# Reading the interface between a minibinder and a bacterial transposase

The target is a protein from Pseudomonadota, annotated as a transposase or an inactivated derivative; the sequence may represent a single domain. Its binding site spans several helices, strands and connecting loops, and the binder has 79 residues.

Target sequence: MYFFTLVAFERRNIFCKPDFLSAFKTSIQEVRKQYPFKIIAWVQLPDHLHCILNFEQENHDFSKIWSIIKRKTTKLCPQYHLRDDDLSLSKVLRNEKGIFQRRFYEHLIRNEQDLYNHLNYMHFNPVKHNLVEKTKDWQYSTFHRYVKNGFYDENWGENMDLPHIEDWE

Starting binder: MRRRRFDLDDDGSPAYRMAKLVYKALKRTHPEFAREVERLGGDPSVETARAALEYLEKNDIDILDVYADYLSSDADDFL

Modelled complex:
């Protein structure tokens, strides 16, 4: 079970655009058919995302899985490709189109308390970034499922603040 | 793991919320546990949460595997 942060190239605000979301969802669904994994939690923000994924023993090469998802999404989103003049020579030679940052943050979830802390951080993140006033108002979040499951009340995160964790962003 | 003391805070505490989810997950996936907790009335409570945690320890079940099975979502739920 791993916590991930993926970031848009140059923190471009493309991750919540309708055509990007459609391409990204399609790519994730296709890759999950070949490389099964469980999506424990997900929060999509305009310039980054947080997720918690659980991999089966045979599918623990998450760097490969993310690489495939990124390539499929990039092919489906030519409208967001940067021109070669806006990219480094190294990126042009690697056929990178300026959609995703190459590196991502990963953290192995160690125990129940660690899972709880990461769930709270990621579900509160849209409020922390001033995208919405209330956690329940962010559409692109597993928060609503967690309310239905009784993990959170619907007003969770109101009158709350969480510490900034630079490495998680 | 050391045996957890039953010092779950009130019904608003993080530890109680997590333990309640483990109870719901085990009741669904472990028929022997489901029969045992029926004697306790079967509703989520401090007693059923404690029973769930004791069941995990006794049977050497990883709590994270229980959460992974219970909390999983599809991409359509958030994208």
């Amino acid at each position: 079970m791993y916590f991930f942060t993926l970031v848009a190239f140059e923190r471009r605000n493309i991750f919540c655009k309708p055509d990007f979301l459609s391409a990204f969802k399609t790519s994730i669904q296709e890759v999950r058919k070949q490389y099964p994994f469980k999506i424990i939690a997900w929060v999509q923000l305009p310039d980054h995302l947080h997720c918690i994924l659980n991999f089966e023993q045979e599918n623990h090469d998450f760097s490969k899985i993310w690489s495939i998802i990124k390539r499929k999404t990039t092919k489906l989103c030519p409208q967001y490709h940067l021109r070669d003049d806006d990219l480094s020579l190294s990126k042009v030679l690697r056929n990178e189109k300026g959609i995703f940052q190459r590196r991502f943050y990963e953290h192995l979830i160690r125990n129940e308390q660690d899972l709880y802390n990461h769930l709270n951080y990621m579900h509160f993140n849209p409020v922390k970034h001033n995208l919405v006033e209330k956690t329940k108002d962010w559409q692109y979040s597993t928060f609503h499922r967690y309310v239905k499951n009784g993990f959170y009340d619907e007003n969770w995160g109101e009158n709350m603040d969480l510490p900034h964790i630079e490495d998680w962003e | 793991m050391r045996r957890r003391r039953f010092d779950l805070d009130d019904d608003g505490s993080p530890a109680y919320r997590m333990a309640k989810l483990v109870y719901k997950a085990l009741k669904r996936t472990h028929p022997e546990f489901a029969r045992e907790v029926e004697r306790l009335g079967g509703d989520p409570s401090v007693e059923t949460a404690r029973a769930a945690l004791e069941y995990l320890e006794k049977n050497d079940i990883d709590i994270l595997d229980v959460y992974a099975d219970y909390l999983s979502s599809d991409a359509d739920d958030f994208l």

All structures and binding effects here are computed, and none has been observed experimentally. Each variant is built on and compared with the parent, the best design so far. Mutations always refer to the binder.

## 1. V46Q + Y67F

V46, in helix 3, makes no lasting target contact, while Y67, in helix 4, rests against target E112 and L115. The way I see it, the pair is a predicted gain for binding, and it becomes the parent.

Q46 also stays off the target. F67 keeps only L115, and binder D76 loses its hydrogen bond to target Q29. Dropping the hydroxyl may suit this partly hydrophobic surface, but I cannot credit either mutation alone.

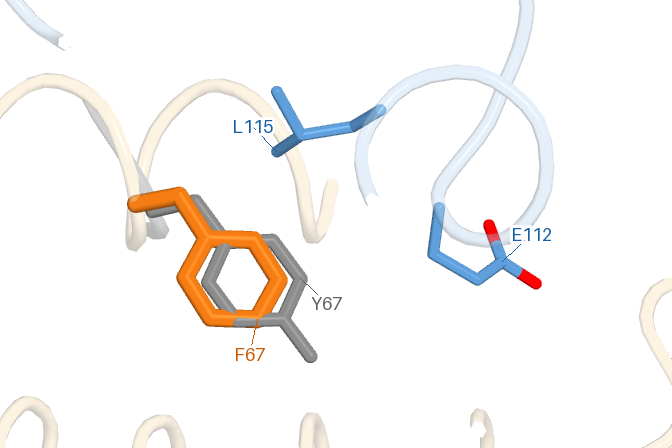
Y67F near target E112 and L115, with the old side chain gray, the new one orange and target residues blue. Dashes in these pictures mark polar contacts in a single prediction; the text goes by what most predictions agree on, which may be fewer bonds.

## 2. F78R + L79I

In the binder's C-terminal tail, F78 packs against target I39, W42, S141 and T142, and L79 against K25 and Q44. The modelling suggests poorer binding, so the parent stays.

R78 only grazes target Q139 and Y140, I79 shifts to W42, and binder D76 loses its salt bridge to target K25. Exchanging a ring for a charged chain probably unsettles the tail, though L79I may contribute.

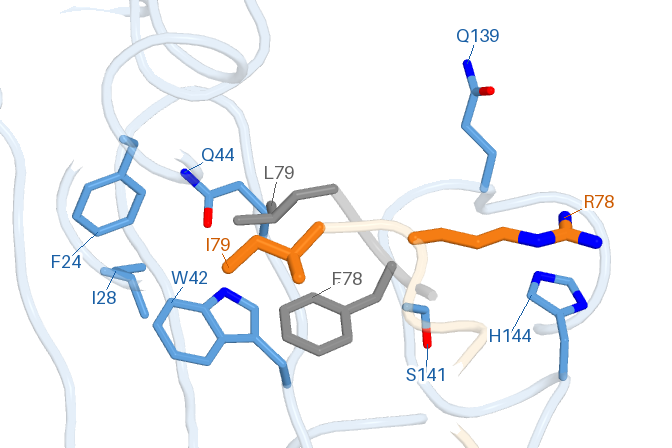
F78R + L79I with target residues including W42, Q44, Q139 and S141.

## 3. L79F

This time the terminal leucine, beside target K25 and Q44, changes alone. For predicted binding, L79F is neutral and is not kept.

F79 retains both partners and adds target L21, F24, I28 and W42, while binder A75 slips off K25. There is evidently room for a ring, but touching more residues brings no clear benefit.

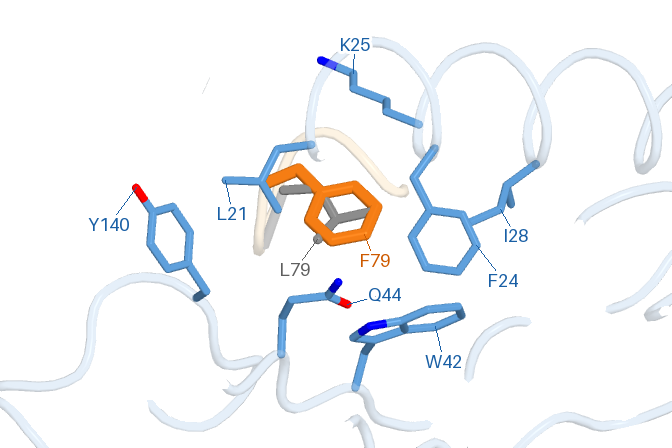
L79F among target L21, F24, K25, I28, W42 and Q44.

## 4. R17K

R17, in helix 1, lies against target Y116. With R17K, the modelled complex appears as stable as the parent, which stands.

K17 keeps the positive charge but scarcely reaches Y116, suggesting that this packing contributes little here.

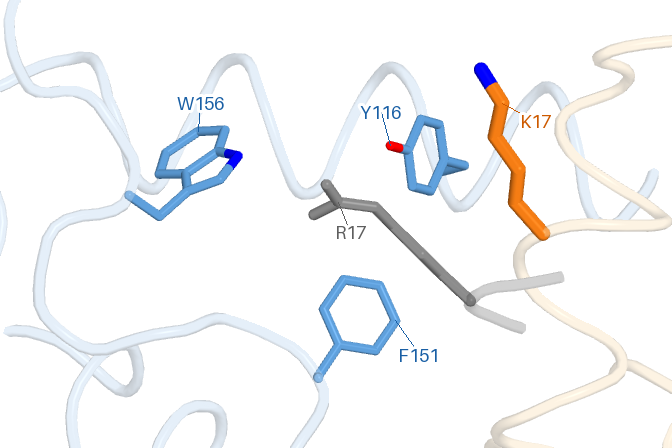
R17K near target Y116, F151 and W156.

## 5. F78D

Aspartate replaces the tail ring that sits against target I39, W42, S141 and T142. Introduced into this binder, F78D is a predicted setback and is dropped.

D78 touches target T142 and forms a salt bridge with R145, but gives up I39, W42 and S141. Binder S72 also loses its backbone hydrogen bond to R145. The new charge pair apparently cannot repay the lost hydrophobic packing.

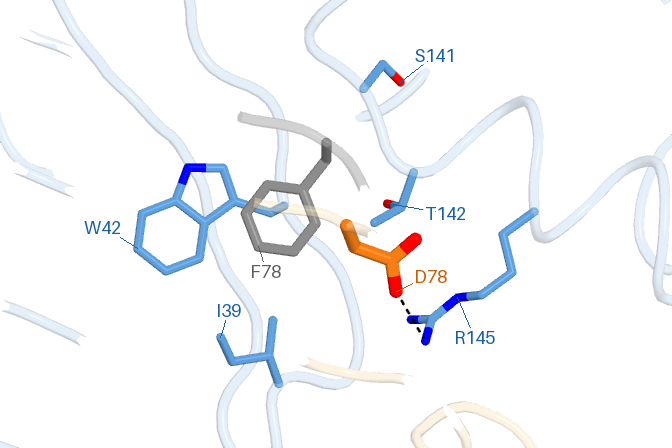
F78D with target I39, W42, S141, T142 and R145.

## 6. A68Y

A68, in helix 4, sets its methyl group against target N54. I read A68Y as a large loss for predicted binding, and the parent remains.

The binder no longer finds a reliable placement, so there are no new contacts to interpret. Most likely the helix sits too close to the target here to accommodate tyrosine.

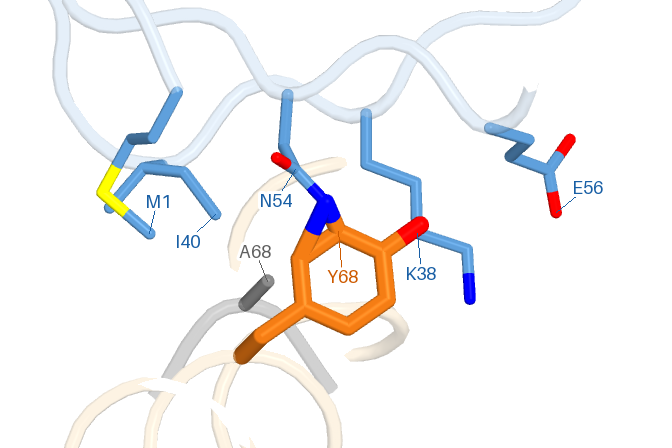
A68Y with target K38, I40 and N54.

## 7. P14M

P14, in helix 1, touches target Q113 and Y116. The calculation suggests essentially unchanged binding, and P14M is left behind.

M14 keeps both contacts and reaches target E112, while binder F6 loses contact with that same residue. The position seems to tolerate a longer side chain without rewarding it.

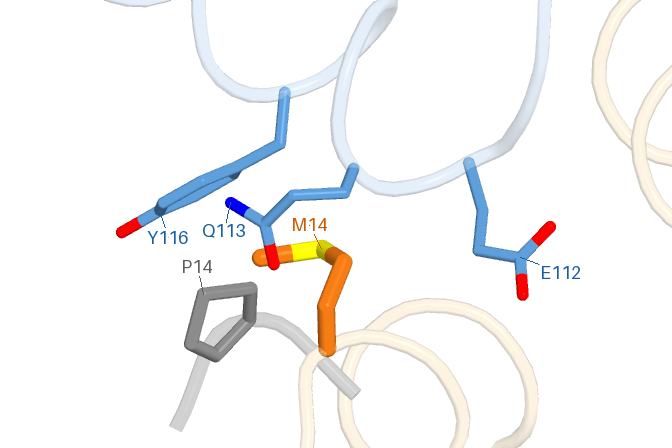
P14M beside target E112, Q113 and Y116.

## 8. Y70F + F78D

Y70, in helix 4, packs against target N149, and F78 against I39, W42, S141 and T142. As far as predicted binding goes, the pair is detrimental and is discarded.

F70 still touches N149, and D78 again pairs with target R145. Binder S72 and S73 lose their backbone hydrogen bonds to target R145 and I39, respectively. F78D was unfavorable alone and could account for this result, leaving the effect of Y70F unclear.

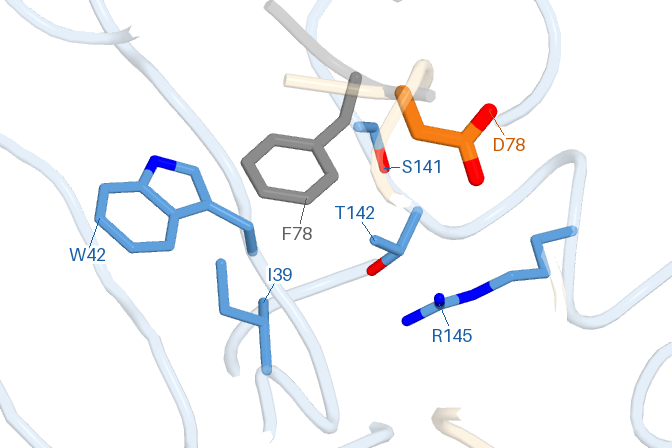
F78D, from the double mutant, with target I39, W42, T142 and R145.

## 9. Y70R

The tyrosine against target N149 now becomes arginine. Carrying Y70R, the modelled complex appears more stable than the parent and replaces it.

R70 hydrogen-bonds to N149 and makes a backbone hydrogen bond with target R145. Binder L71 also gains a backbone bond to R145, F67 reaches target Y146, and D76 recovers Q29. A flexible hydrogen-bond donor plausibly lets the end of helix 4 seat better.

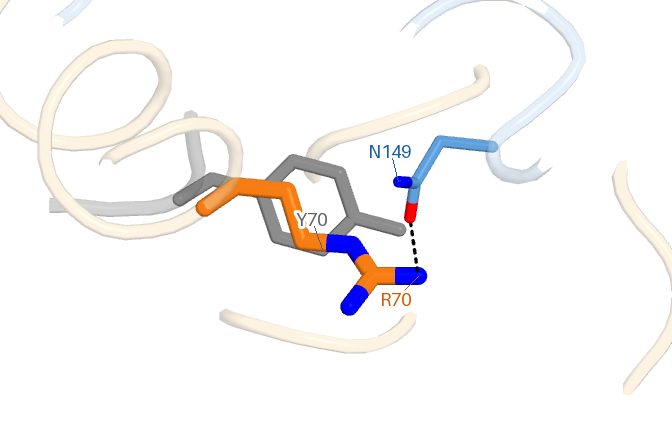
Y70R beside target N149.

## 10. L64N + A75I

L64, in helix 4, packs against target N111, E112 and L115; A75, in the tail, touches K25. Together the mutations are a predicted setback and are not retained.

I75 spreads across target K25, I28, Q29, I39 and W42. N64, however, trades all its partners for target M1, and binder M18 loses target L115. I suspect the polar asparagine disrupts a hydrophobic cluster, though neither mutation is tested alone.

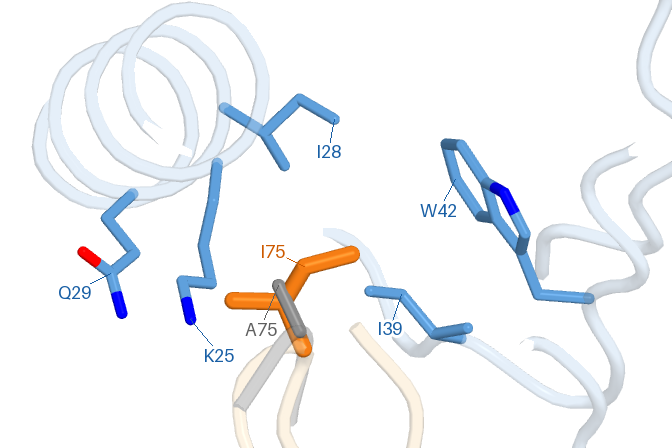
A75I among target K25, I28, Q29, I39 and W42.

## 11. L71M

L71, at the end of helix 4, touches target Y146 and N149 and has a backbone hydrogen bond with R145. To my eye, L71M is a gain for predicted binding, and it gives the next parent.

M71 keeps the same partners, so its own contacts do not explain the gain. Binder R17 now packs on target F151 and hydrogen-bonds to its backbone. Perhaps the unbranched methionine allows a small adjustment in fit.

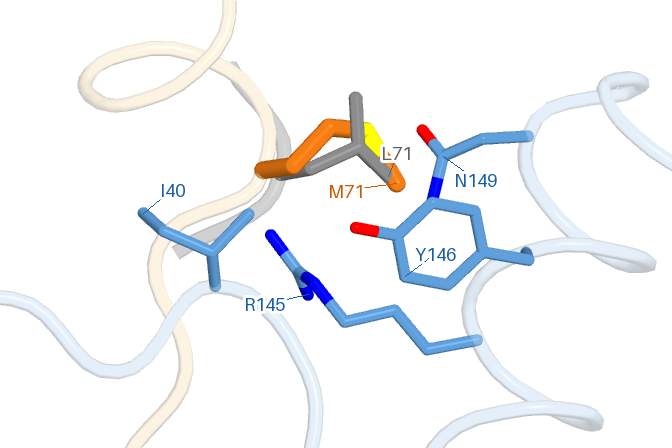
L71M with target I40, R145, Y146 and N149.

## 12. M1R

The binder's N-terminal M1 has no persistent target contact. The model suggests that binding is much the same with M1R, so the parent is unchanged.

R1 finds no steady partner either, as one might expect away from the interface.

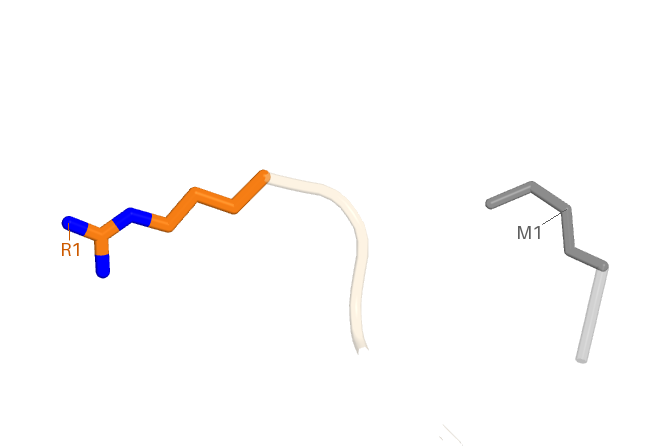
M1R, with the old binder superimposed on the new pose and no target residue near enough to draw.

## 13. S73E + D76W

In the tail, S73 makes a backbone-to-backbone hydrogen bond with target I39 and another hydrogen bond with R145. D76 forms a salt bridge with target K25 and a hydrogen bond with Q29. For predicted binding, this pair is strongly detrimental and is set aside.

E73 makes a salt bridge with R145 but loses the I39 bond. W76 abandons its polar partners for target I28 and I39, while binder F78 loses I39. Two larger side chains seem to rearrange the tail, although I cannot apportion the damage.

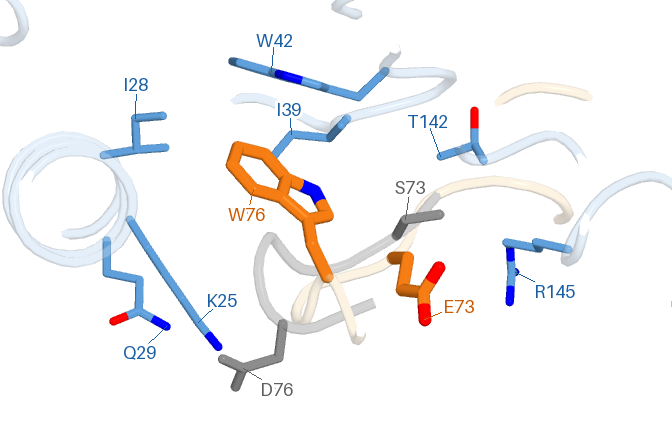
S73E + D76W with target K25, I28, Q29, I39 and R145.

## 14. D65T

D65 lies in helix 4 without a stable target contact. With D65T, the computed complex looks about as stable as the parent, which is retained.

T65 does not engage the target either, so the charge here appears dispensable.

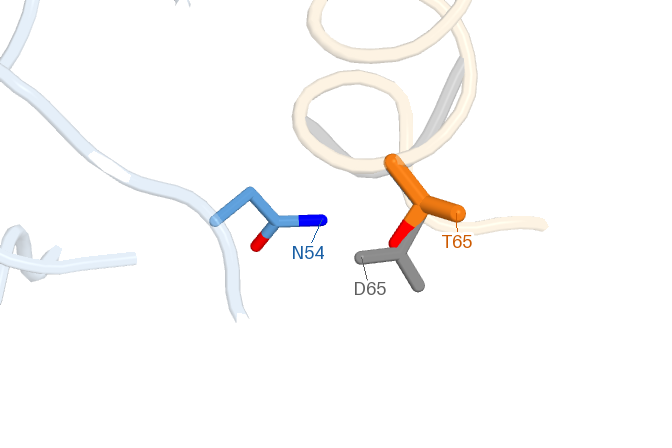
D65T near target N54.

## 15. F78A

Alanine removes the ring that contacts target I39, W42, S141 and T142. In this binder, F78A is a predicted setback and is not adopted.

A78 still touches W42 and S141 but loses I39 and T142. Since no charge is introduced, the missing ring itself is the likely cause, consistent with the arginine and aspartate variants.

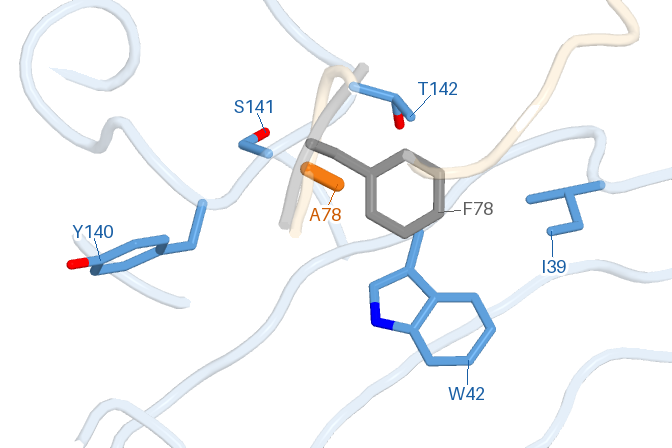
F78A with target I39, W42, S141 and T142.

## The resulting design

The best design is variant 11, carrying V46Q + Y67F + Y70R + L71M. It is predicted to bind far better than the starting binder, with a confidently modelled interface.

Final binder: MRRRRFDLDDDGSPAYRMAKLVYKALKRTHPEFAREVERLGGDPSQETARAALEYLEKNDIDILDVFADRMSSDADDFL

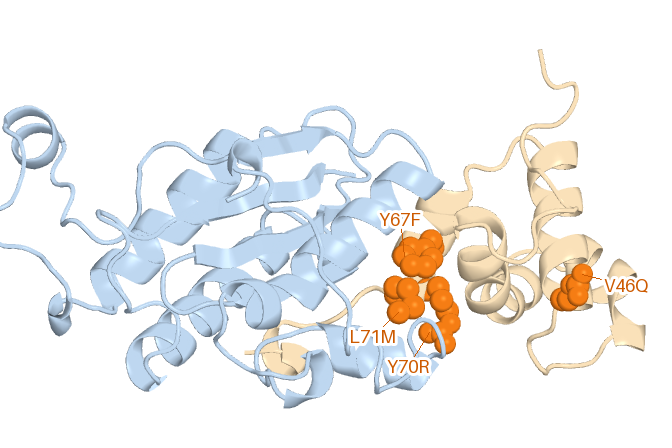
The final complex, with the target pale blue, the binder pale orange and side chains that differ from the start as orange spheres.

## What this target wants from a binder

The predictions favor hydrophobic packing from helices 1 and 4. In the final model, binder M18, L64 and F67 gather around target L115, and F67 also reaches I40, L119, Y146 and F151. Binder position 68 appears to need a small side chain. Methionine is preferred to leucine at 71, and arginine to tyrosine at 70, where it bonds to target N149 despite the nearby positive charge of R145.

In the tail, the clearest preference is for phenylalanine at 78, against target I39 and W42. The favored designs also keep S73 bonded to the backbone of target I39, and acidic D69, D74 and D76 opposite target K38, R32 and K25, though these residues are not tested singly. Binder positions 1, 14, 17, 65 and 79 tolerate the substitutions tried.

The models argue against bulk at 68, a small or charged residue at 78 and, more tentatively, a polar residue at 64 or enlarging 73 and 76 together. They do not favor adding a salt bridge or extra packing at the expense of contacts that already seat the binder.